# Mutating a minibinder against a Pedobacter thioredoxin domain-containing protein

The target is a thioredoxin domain-containing protein from Pedobacter, or possibly one domain of it.

Target sequence: MSNGPLTNKVRGLMVEIKKEQMKIIITMVLLCCASIVKAQQTAIHFNQLDSLQKLKPKPVFVFIHTNWCSYCKAMDEVVFKDKTVAKLLRDEYYFVRLDAEEKSTITYANQKFEFKANKGVHDLAFALGNQNGKLAFPTSCILDGQNRILYQQHEFVKANELIEVLKHFTNKN

Starting minibinder sequence: QEREDREALQRAFANPEKYPMPLQALIEAARRDTPDREDVEMVLVLLETAPLTDDERAFLEAVARRYAHALQ

Predicted starting complex, target first:
């Protein structure tokens, strides 16, 4: 019942503690959300794709790259960071990165694909990305849920053009 | 510096086929005086990361300097 100076001090301390607890809770939520977003920021590996398509059919955006490709880095740093591109890829597509020099076996569409040392590229990268028997980097392609190639882009593409492409093929399962 | 940039642009305009295909699109934009923010951002990434010939570097530097205002 007392509202004296001591009771007001306790009330002020309780408000300050709640502020600090709220900051801690918000920080922990932001850290957890950042971890979840960072995991979603990592592209899906091709080996996961057959299972994901059975659960929820979606079109697939494949980015075919190498570790030495500077134009691939420019797409990563500029085009894929565009907020509209990122939202479309996150929400409407399975976004898959494919290193054309990956050495491991990839299973896709119930077939196995291998790295070919005599060609210096992975068979899957060549199958999806070649133009007239040649594979350039970067190459992007869109697949439907029946493993058909709907679209290929054999060079760097700007965000505005990619947005139009992504919107066009949204819902092409 | 300005003369060197002008000369680099003119070399690229004269023989765009000597440049990689992604740069040919940038050459056309520069010829029309229309490089935008995204073009300049791409140029900055390439200048930091790409193995560039002397002509490619000179062209990209000229574009970056001439159109730096697109970054705001």
């Amino acid at each position: 019942m007392s509202n004296g100076p001591l009771t007001n001090k306790v009330r002020g301390l309780m408000v300050e503690i709640k502020k600090e607890q709220m900051k801690i809770i918000i920080t922990m939520v932001l850290l957890c959300c950042a971890s979840i977003v960072k995991a979603q920021q990592t592209a899906i590996h091709f080996n996961q794709l057959d299972s994901l398509q059975k659960l929820k059919p979606k079109p697939v955006f494949v980015f075919i790259h190498t570790n030495w490709c500077s134009y691939c880095k420019a797409m990563d740093e500029v085009v894929f960071k565009d907020k509209t591109v990122a939202k479309l890829l996150r929400d409407e597509y399975y976004f898959v990165r494919l290193d054309a020099e990956e050495k491991s076996t990839i299973t896709y569409a119930n077939q196995k694909f291998e790295f070919k040392a005599n060609k210096g590229v992975h068979d899957l990268a060549f199958a999806l990305g070649n133009q007239n028997g040649k594979l350039a980097f970067p190459t992007s392609c869109i697949l439907d849920g029946q493993n058909r190639i709907l679209y290929q882009q054999h060079e760097f593409v700007k965000a505005n053009e990619l947005i139009e492409v992504l919107k066009h093929f949204t819902n092409k399962n | 510096q300005e003369r060197e940039d002008r000369e680099a642009l003119q070399r690229a305009f004269a023989n765009p086929e000597k440049y990689p295909m992604p740069l040919q699109a940038l050459i056309e934009a520069a010829r029309r005086d229309t490089p935008d923010r995204e073009d300049v951002e791409m140029v900055l990434v390439l200048l930091e990361t790409a193995p560039l010939t002397d002509d490619e570097r000179a062209f990209l530097e000229a574009v970056a300097r001439r159109y730096a205002h697109a970054l705001q």

Every structure and binding outcome here is computed, not measured.

## 1. E48->R

E48, on helix 3 of the starting binder, has no stable contact with the target. Should the binder carry E48->R, its affinity is predicted to rise. This mutant becomes the parent, the best design so far and the basis for further mutations.

R48 forms a salt bridge with target E77, and binder T49 gains a hydrogen bond to target S70. The likely reason for the gain is that a long, positive side chain now reaches an acid that glutamate would repel.

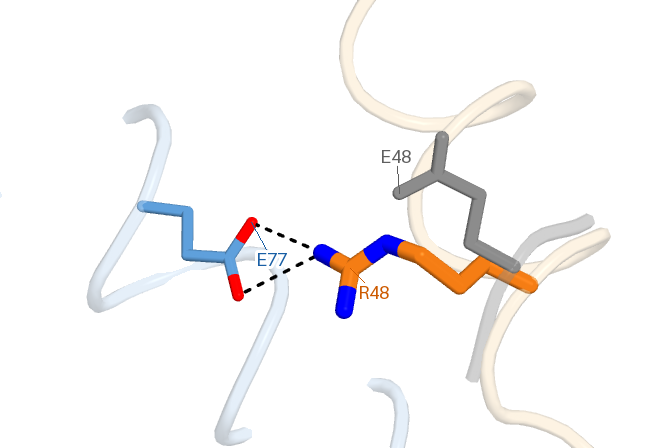
E48->R beside target E77, with the old side chain in gray, the new one in orange and the target in blue. Only one of the repeated predictions is pictured each time, with dashes for its possible hydrogen bonds; a bond that most other predictions lack is treated as absent in the text.

## 2. E38->K and E41->W

On binder helix 3, E38 rests against target V78, K158 and A159 and hydrogen-bonds to the A159 backbone, while E41 touches target V78. The predicted effect of E38->K with E41->W on affinity is severely detrimental, so the parent stays.

The mutant cannot be placed reliably on the target. Lysine cannot accept a hydrogen bond as glutamate does and may repel target K158, while tryptophan may be too bulky. Either could be responsible.

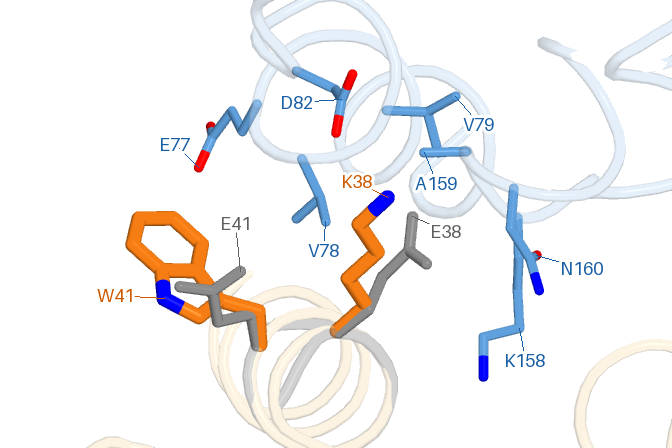
E38->K and E41->W, overlaid near target E77, V78, K158 and A159.

## 3. D36->W, R48->K and A50->Y

Binder loop residue D36 forms a salt bridge with target K158, as R48 does with target E77. Just beyond helix 3, A50 makes a backbone hydrogen bond with target S70. Versus the parent, this mutant is predicted to be a far weaker binder, and it is dropped.

No dependable bound structure emerges. Lysine preserves the charge at position 48, so the lost aspartate and the large new rings are the likelier causes, though none is tested separately.

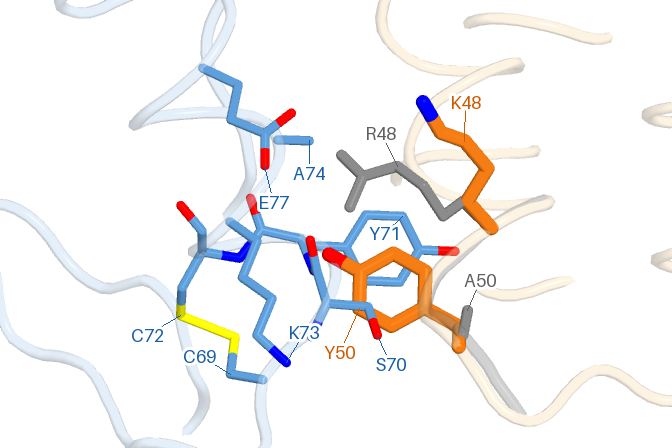
A50->Y and R48->K, overlaid near target C69 through A74 and E77.

## 4. E4->R, E7->A and I27->V

E4 and E7 sit on binder helix 1 and I27 on helix 2, all without lasting target contacts. Taken together, the three mutations appear to favor binding in the prediction, and they are carried forward.

The new residues do not engage the target either, so contacts do not explain the gain. A less negative binder or altered internal packing might contribute.

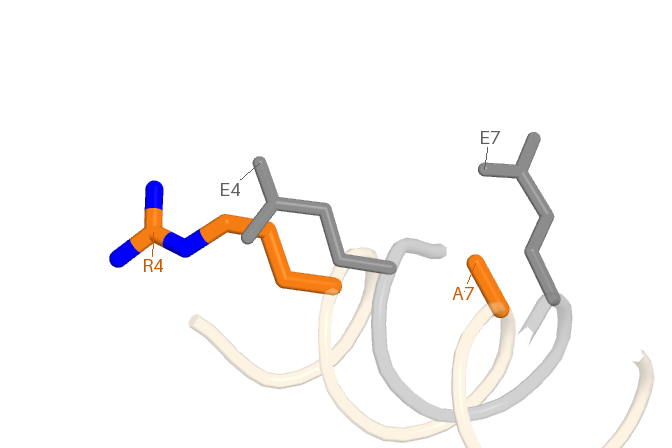
E4->R and E7->A, with no target residue near enough to draw.

## 5. P35->V and E41->L

Binder P35 lies in the loop before helix 3 and has no regular partner on the target, while E41 leans on target V78. The modelled complex bearing P35->V and E41->L is likely tighter than the parent's, making this mutant the new parent.

V35 stays out of steady contact, and L41 still meets target V78. Leucine may suit that nonpolar neighbor, or removing proline may relax the loop. The pair does not tell us which.

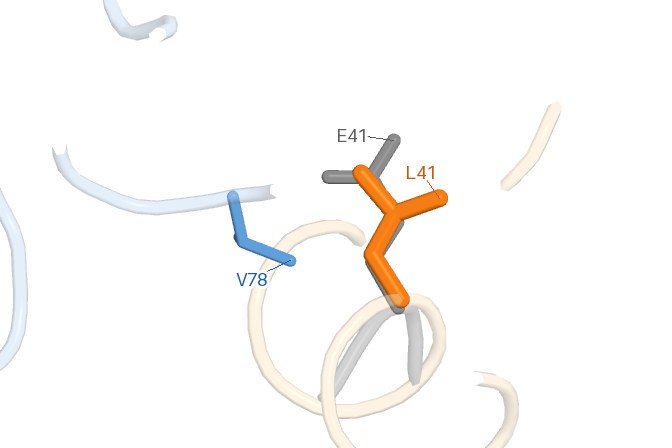
E41->L next to target V78.

## 6. A14->E, E17->D and A70->L

The binder's A14 (helix 1), E17 (a loop) and A70 (helix 4) make no persistent target contact. In the computation, these mutations likely leave complex formation about unchanged, and they are not kept.

The replacements also find no partner on the target, which fits a neutral result.

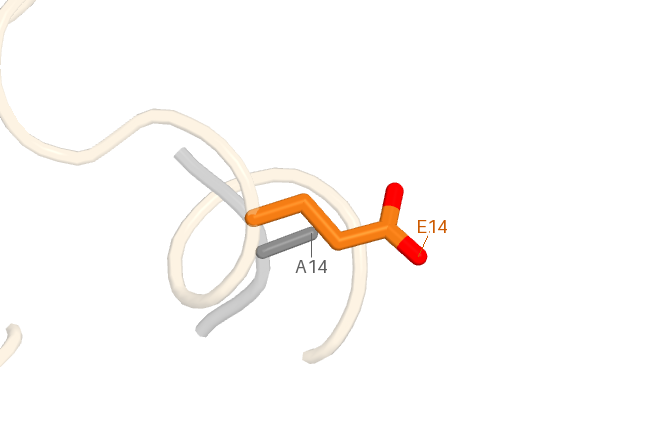
A14->E, with no target residue within drawing distance.

## 7. P22->V

P22, in the binder loop before helix 2, lies against the aromatic target residues Y71 and F156. Should the binder carry P22->V, its affinity is expected to fall. The parent is retained.

V22 touches the same residues, so the contacts offer no explanation. Proline restricts the backbone and may help hold this version of the loop in shape.

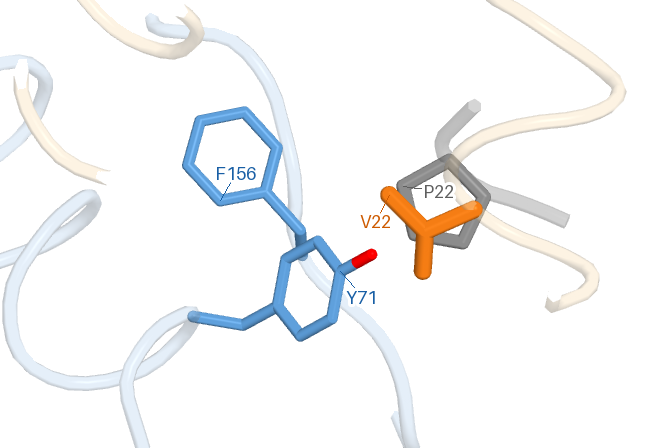
P22->V beside target Y71 and F156.

## 8. P22->V, Q24->P and L41->E

Binder P22 contacts target Y71 and F156, Q24 on helix 2 has no stable target contact, and L41 touches target V78. The computed effect of the three mutations on affinity is beneficial, and this mutant becomes the parent.

V22 only grazes target Y71, but binder M21 and L23 gain backbone hydrogen bonds with that tyrosine, and L23 also settles against it. The restored E41 still touches target V78. Since P22->V alone is unfavorable, context matters: P24 may reshape the neighboring loop, although its contribution is not isolated.

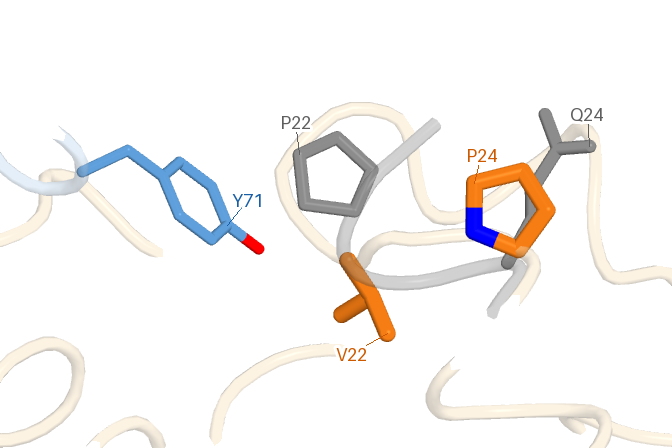
P22->V and Q24->P, overlaid near target Y71.

## 9. E38->N, E41->A and A50->L

Binder E38 nestles among target V78, K158 and A159, hydrogen-bonding to the A159 backbone. E41 also touches target V78, and A50 has a backbone hydrogen bond with target S70. Versus the parent, this mutant is expected to bind much more weakly, and it is discarded.

Its position on the target is uncertain. The shorter, neutral asparagine may miss the backbone bond, but reduced packing at position 41 or crowding at 50 could also matter.

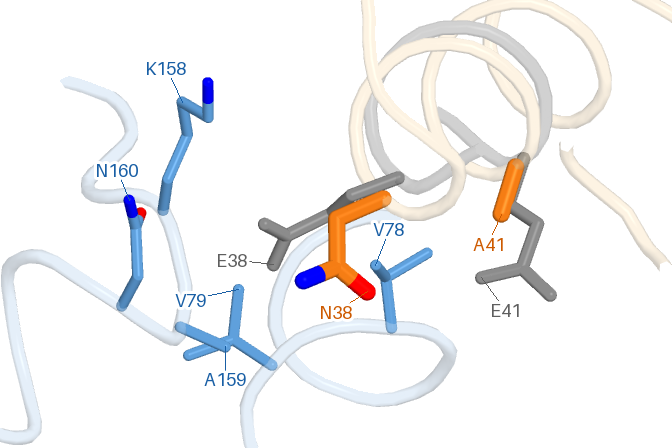
E38->N and E41->A near target V78, V79, K158, A159 and N160.

## 10. V45->H

V45, on binder helix 3, fits against K73, A74 and E77 on a helical stretch of the target. Taken on its own, V45->H appears to strongly disfavor binding in the model, so valine stays.

No reliable binding mode is found. This single mutation suggests a snug site that accepts a compact, nonpolar side chain but not a larger, polar ring.

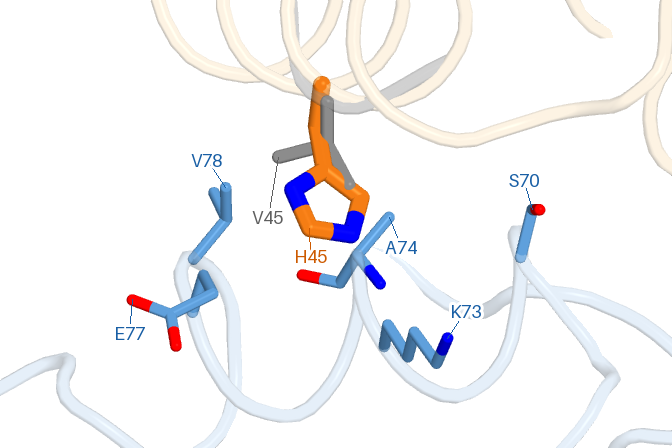
V45->H among target S70, K73, A74, E77 and V78.

## 11. L23->W, D36->N and E38->N

Binder loop residue L23 touches target Y71 and F156 and has a backbone hydrogen bond with Y71. D36 pairs with target K158, and E38 bonds to the backbone of target A159. The mutant's predicted complex is likely far looser than the parent's, and the parent stands.

The model yields no trustworthy arrangement. The asparagines remove negative charge near target K158, and tryptophan may crowd the aromatic patch, but these effects cannot be separated.

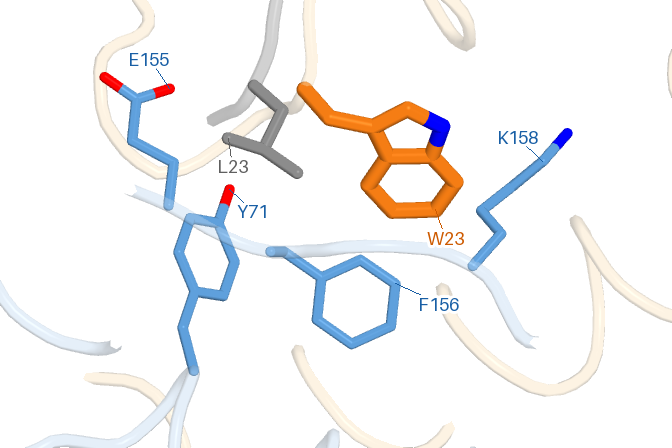
L23->W near target Y71, E155, F156 and K158.

## 12. R48->E

Binder R48 forms the salt bridge with target E77. R48->E is predicted to disfavor complex formation, so arginine is kept.

E48 makes no lasting target contact. This reversal mirrors the first mutant and supports the inference that charge pairing is what helps here.

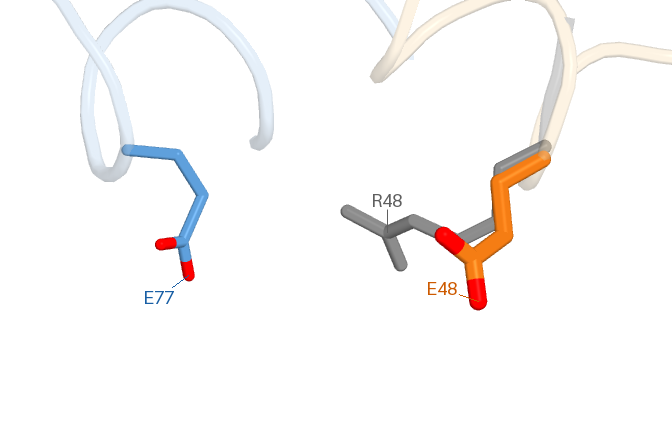
R48->E beside target E77.

## 13. D39->V and R48->Q

On binder helix 3, D39 and R48 form salt bridges with target K158 and E77, respectively. Should the binder carry D39->V and R48->Q, its predicted affinity drops sharply. Neither mutation is adopted.

The mutant has no convincing placement, and neither neutral replacement can form a salt bridge. The loss exceeds that from R48->E, which hints that D39 matters, though it is never mutated alone.

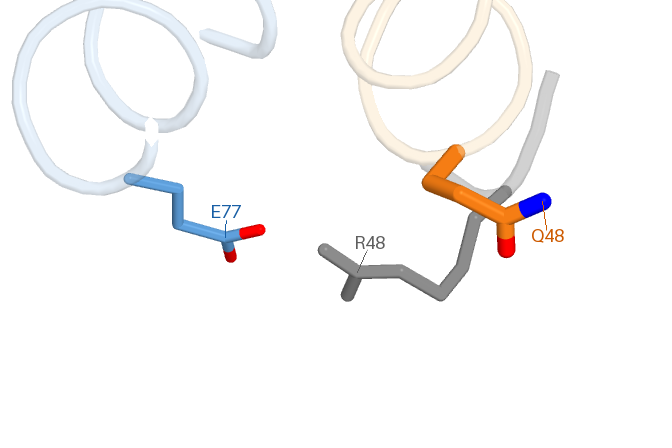
R48->Q, overlaid near target E77.

## 14. V22->F

In the parent's loop, V22 only brushes target Y71. The expected effect of V22->F on affinity is strongly detrimental, and the parent is unchanged.

F22 presses against target Y71 and F156, and the binder shifts, bringing its M42 onto target A74 and V78. However, binder M21 and L23 lose their backbone hydrogen bonds with target Y71, and L23 leaves target F156. The large ring seems to displace the loop, costing more than the added packing returns.

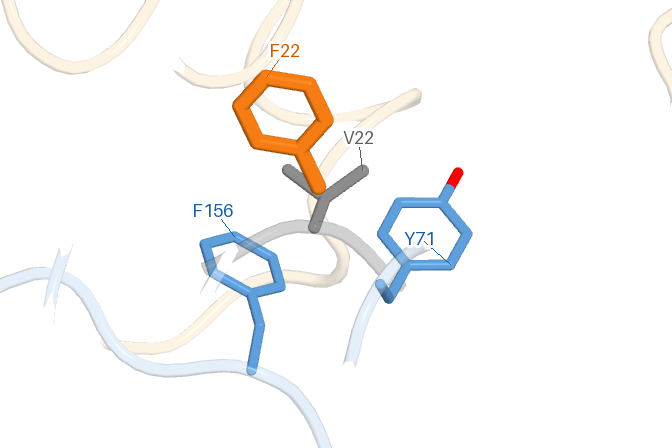
V22->F, overlaid near target Y71 and F156.

## 15. E38->L and V45->M

Binder E38 contacts target V78, K158 and A159, including the A159 backbone, while V45 sits against target K73, A74 and E77. Versus the parent, the mutant is modelled as a much weaker binder and is set aside.

No bound structure is predicted with confidence. Leucine's side chain cannot hydrogen-bond, and methionine may overfill the valine site, as histidine seems to. Either or both could explain the loss.

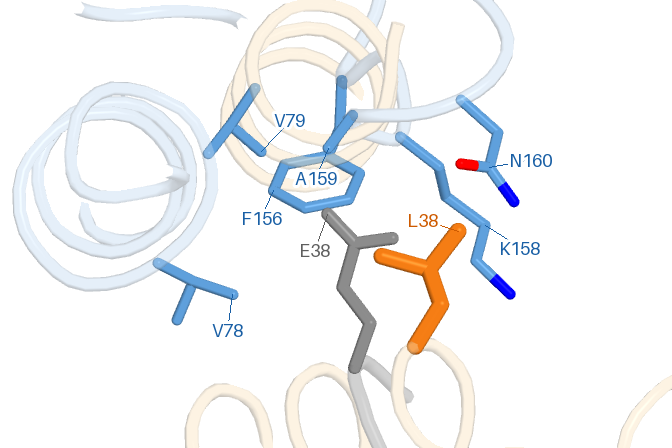
E38->L, overlaid near target V78, F156, K158 and A159.

## 16. M21->F and T49->I

Binder loop residue M21 makes a backbone hydrogen bond with target Y71. T49, at the end of helix 3, bonds to target S70 through both backbone and side chain and touches target K73. Taken together, these mutations appear to heavily disfavor binding in the prediction, and the parent remains.

F21 keeps its backbone bond. I49 lies against target S70 and K73 without hydrogen bonds, and binder A50 also loses its bond to S70. Losing threonine's hydroxyl is the more plausible cause, though F21 cannot be excluded.

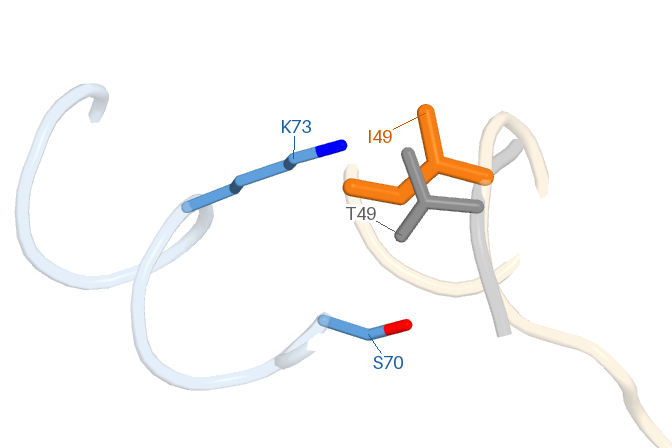
T49->I beside target S70 and K73.

## The final design and what the target wants

The best design is mutant 8, which is predicted to bind far better than the start, with a confidently modelled interface. It carries E4->R, E7->A, P22->V, Q24->P, I27->V, P35->V and E48->R.

Final sequence: QERRDRAALQRAFANPEKYPMVLPALVEAARRDTVDREDVEMVLVLLRTAPLTDDERAFLEAVARRYAHALQ

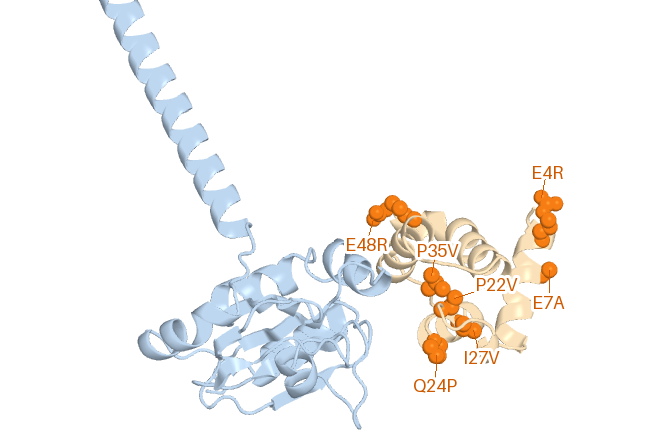
The final complex, with the target in pale blue, the binder in pale orange and side chains that differ from the start as orange spheres.

The predictions favor a binder whose helix 3 and flanking loops match the target's charges: acidic D36 and D39 facing target K158, and R48 facing target E77. They also favor hydrogen bonds at both ends of that helix, from E38 to the backbone of target A159, and from T49 and A50 to target S70.

Between these ends, the favored binder has a compact V45 against target A74, with nonpolar M42 and L46 on target Y71. Binder position 41 reaches target V78 as either glutamate or leucine. The loop holding M21 and L23 adds backbone hydrogen bonds to target Y71, with L23 covering target Y71 and F156.

Single mutations in the binder argue against histidine at 45, phenylalanine at 22 and glutamate at 48. Replacing D36, E38, D39 or T49 also looks costly in the predictions, although that evidence comes only from combined mutations.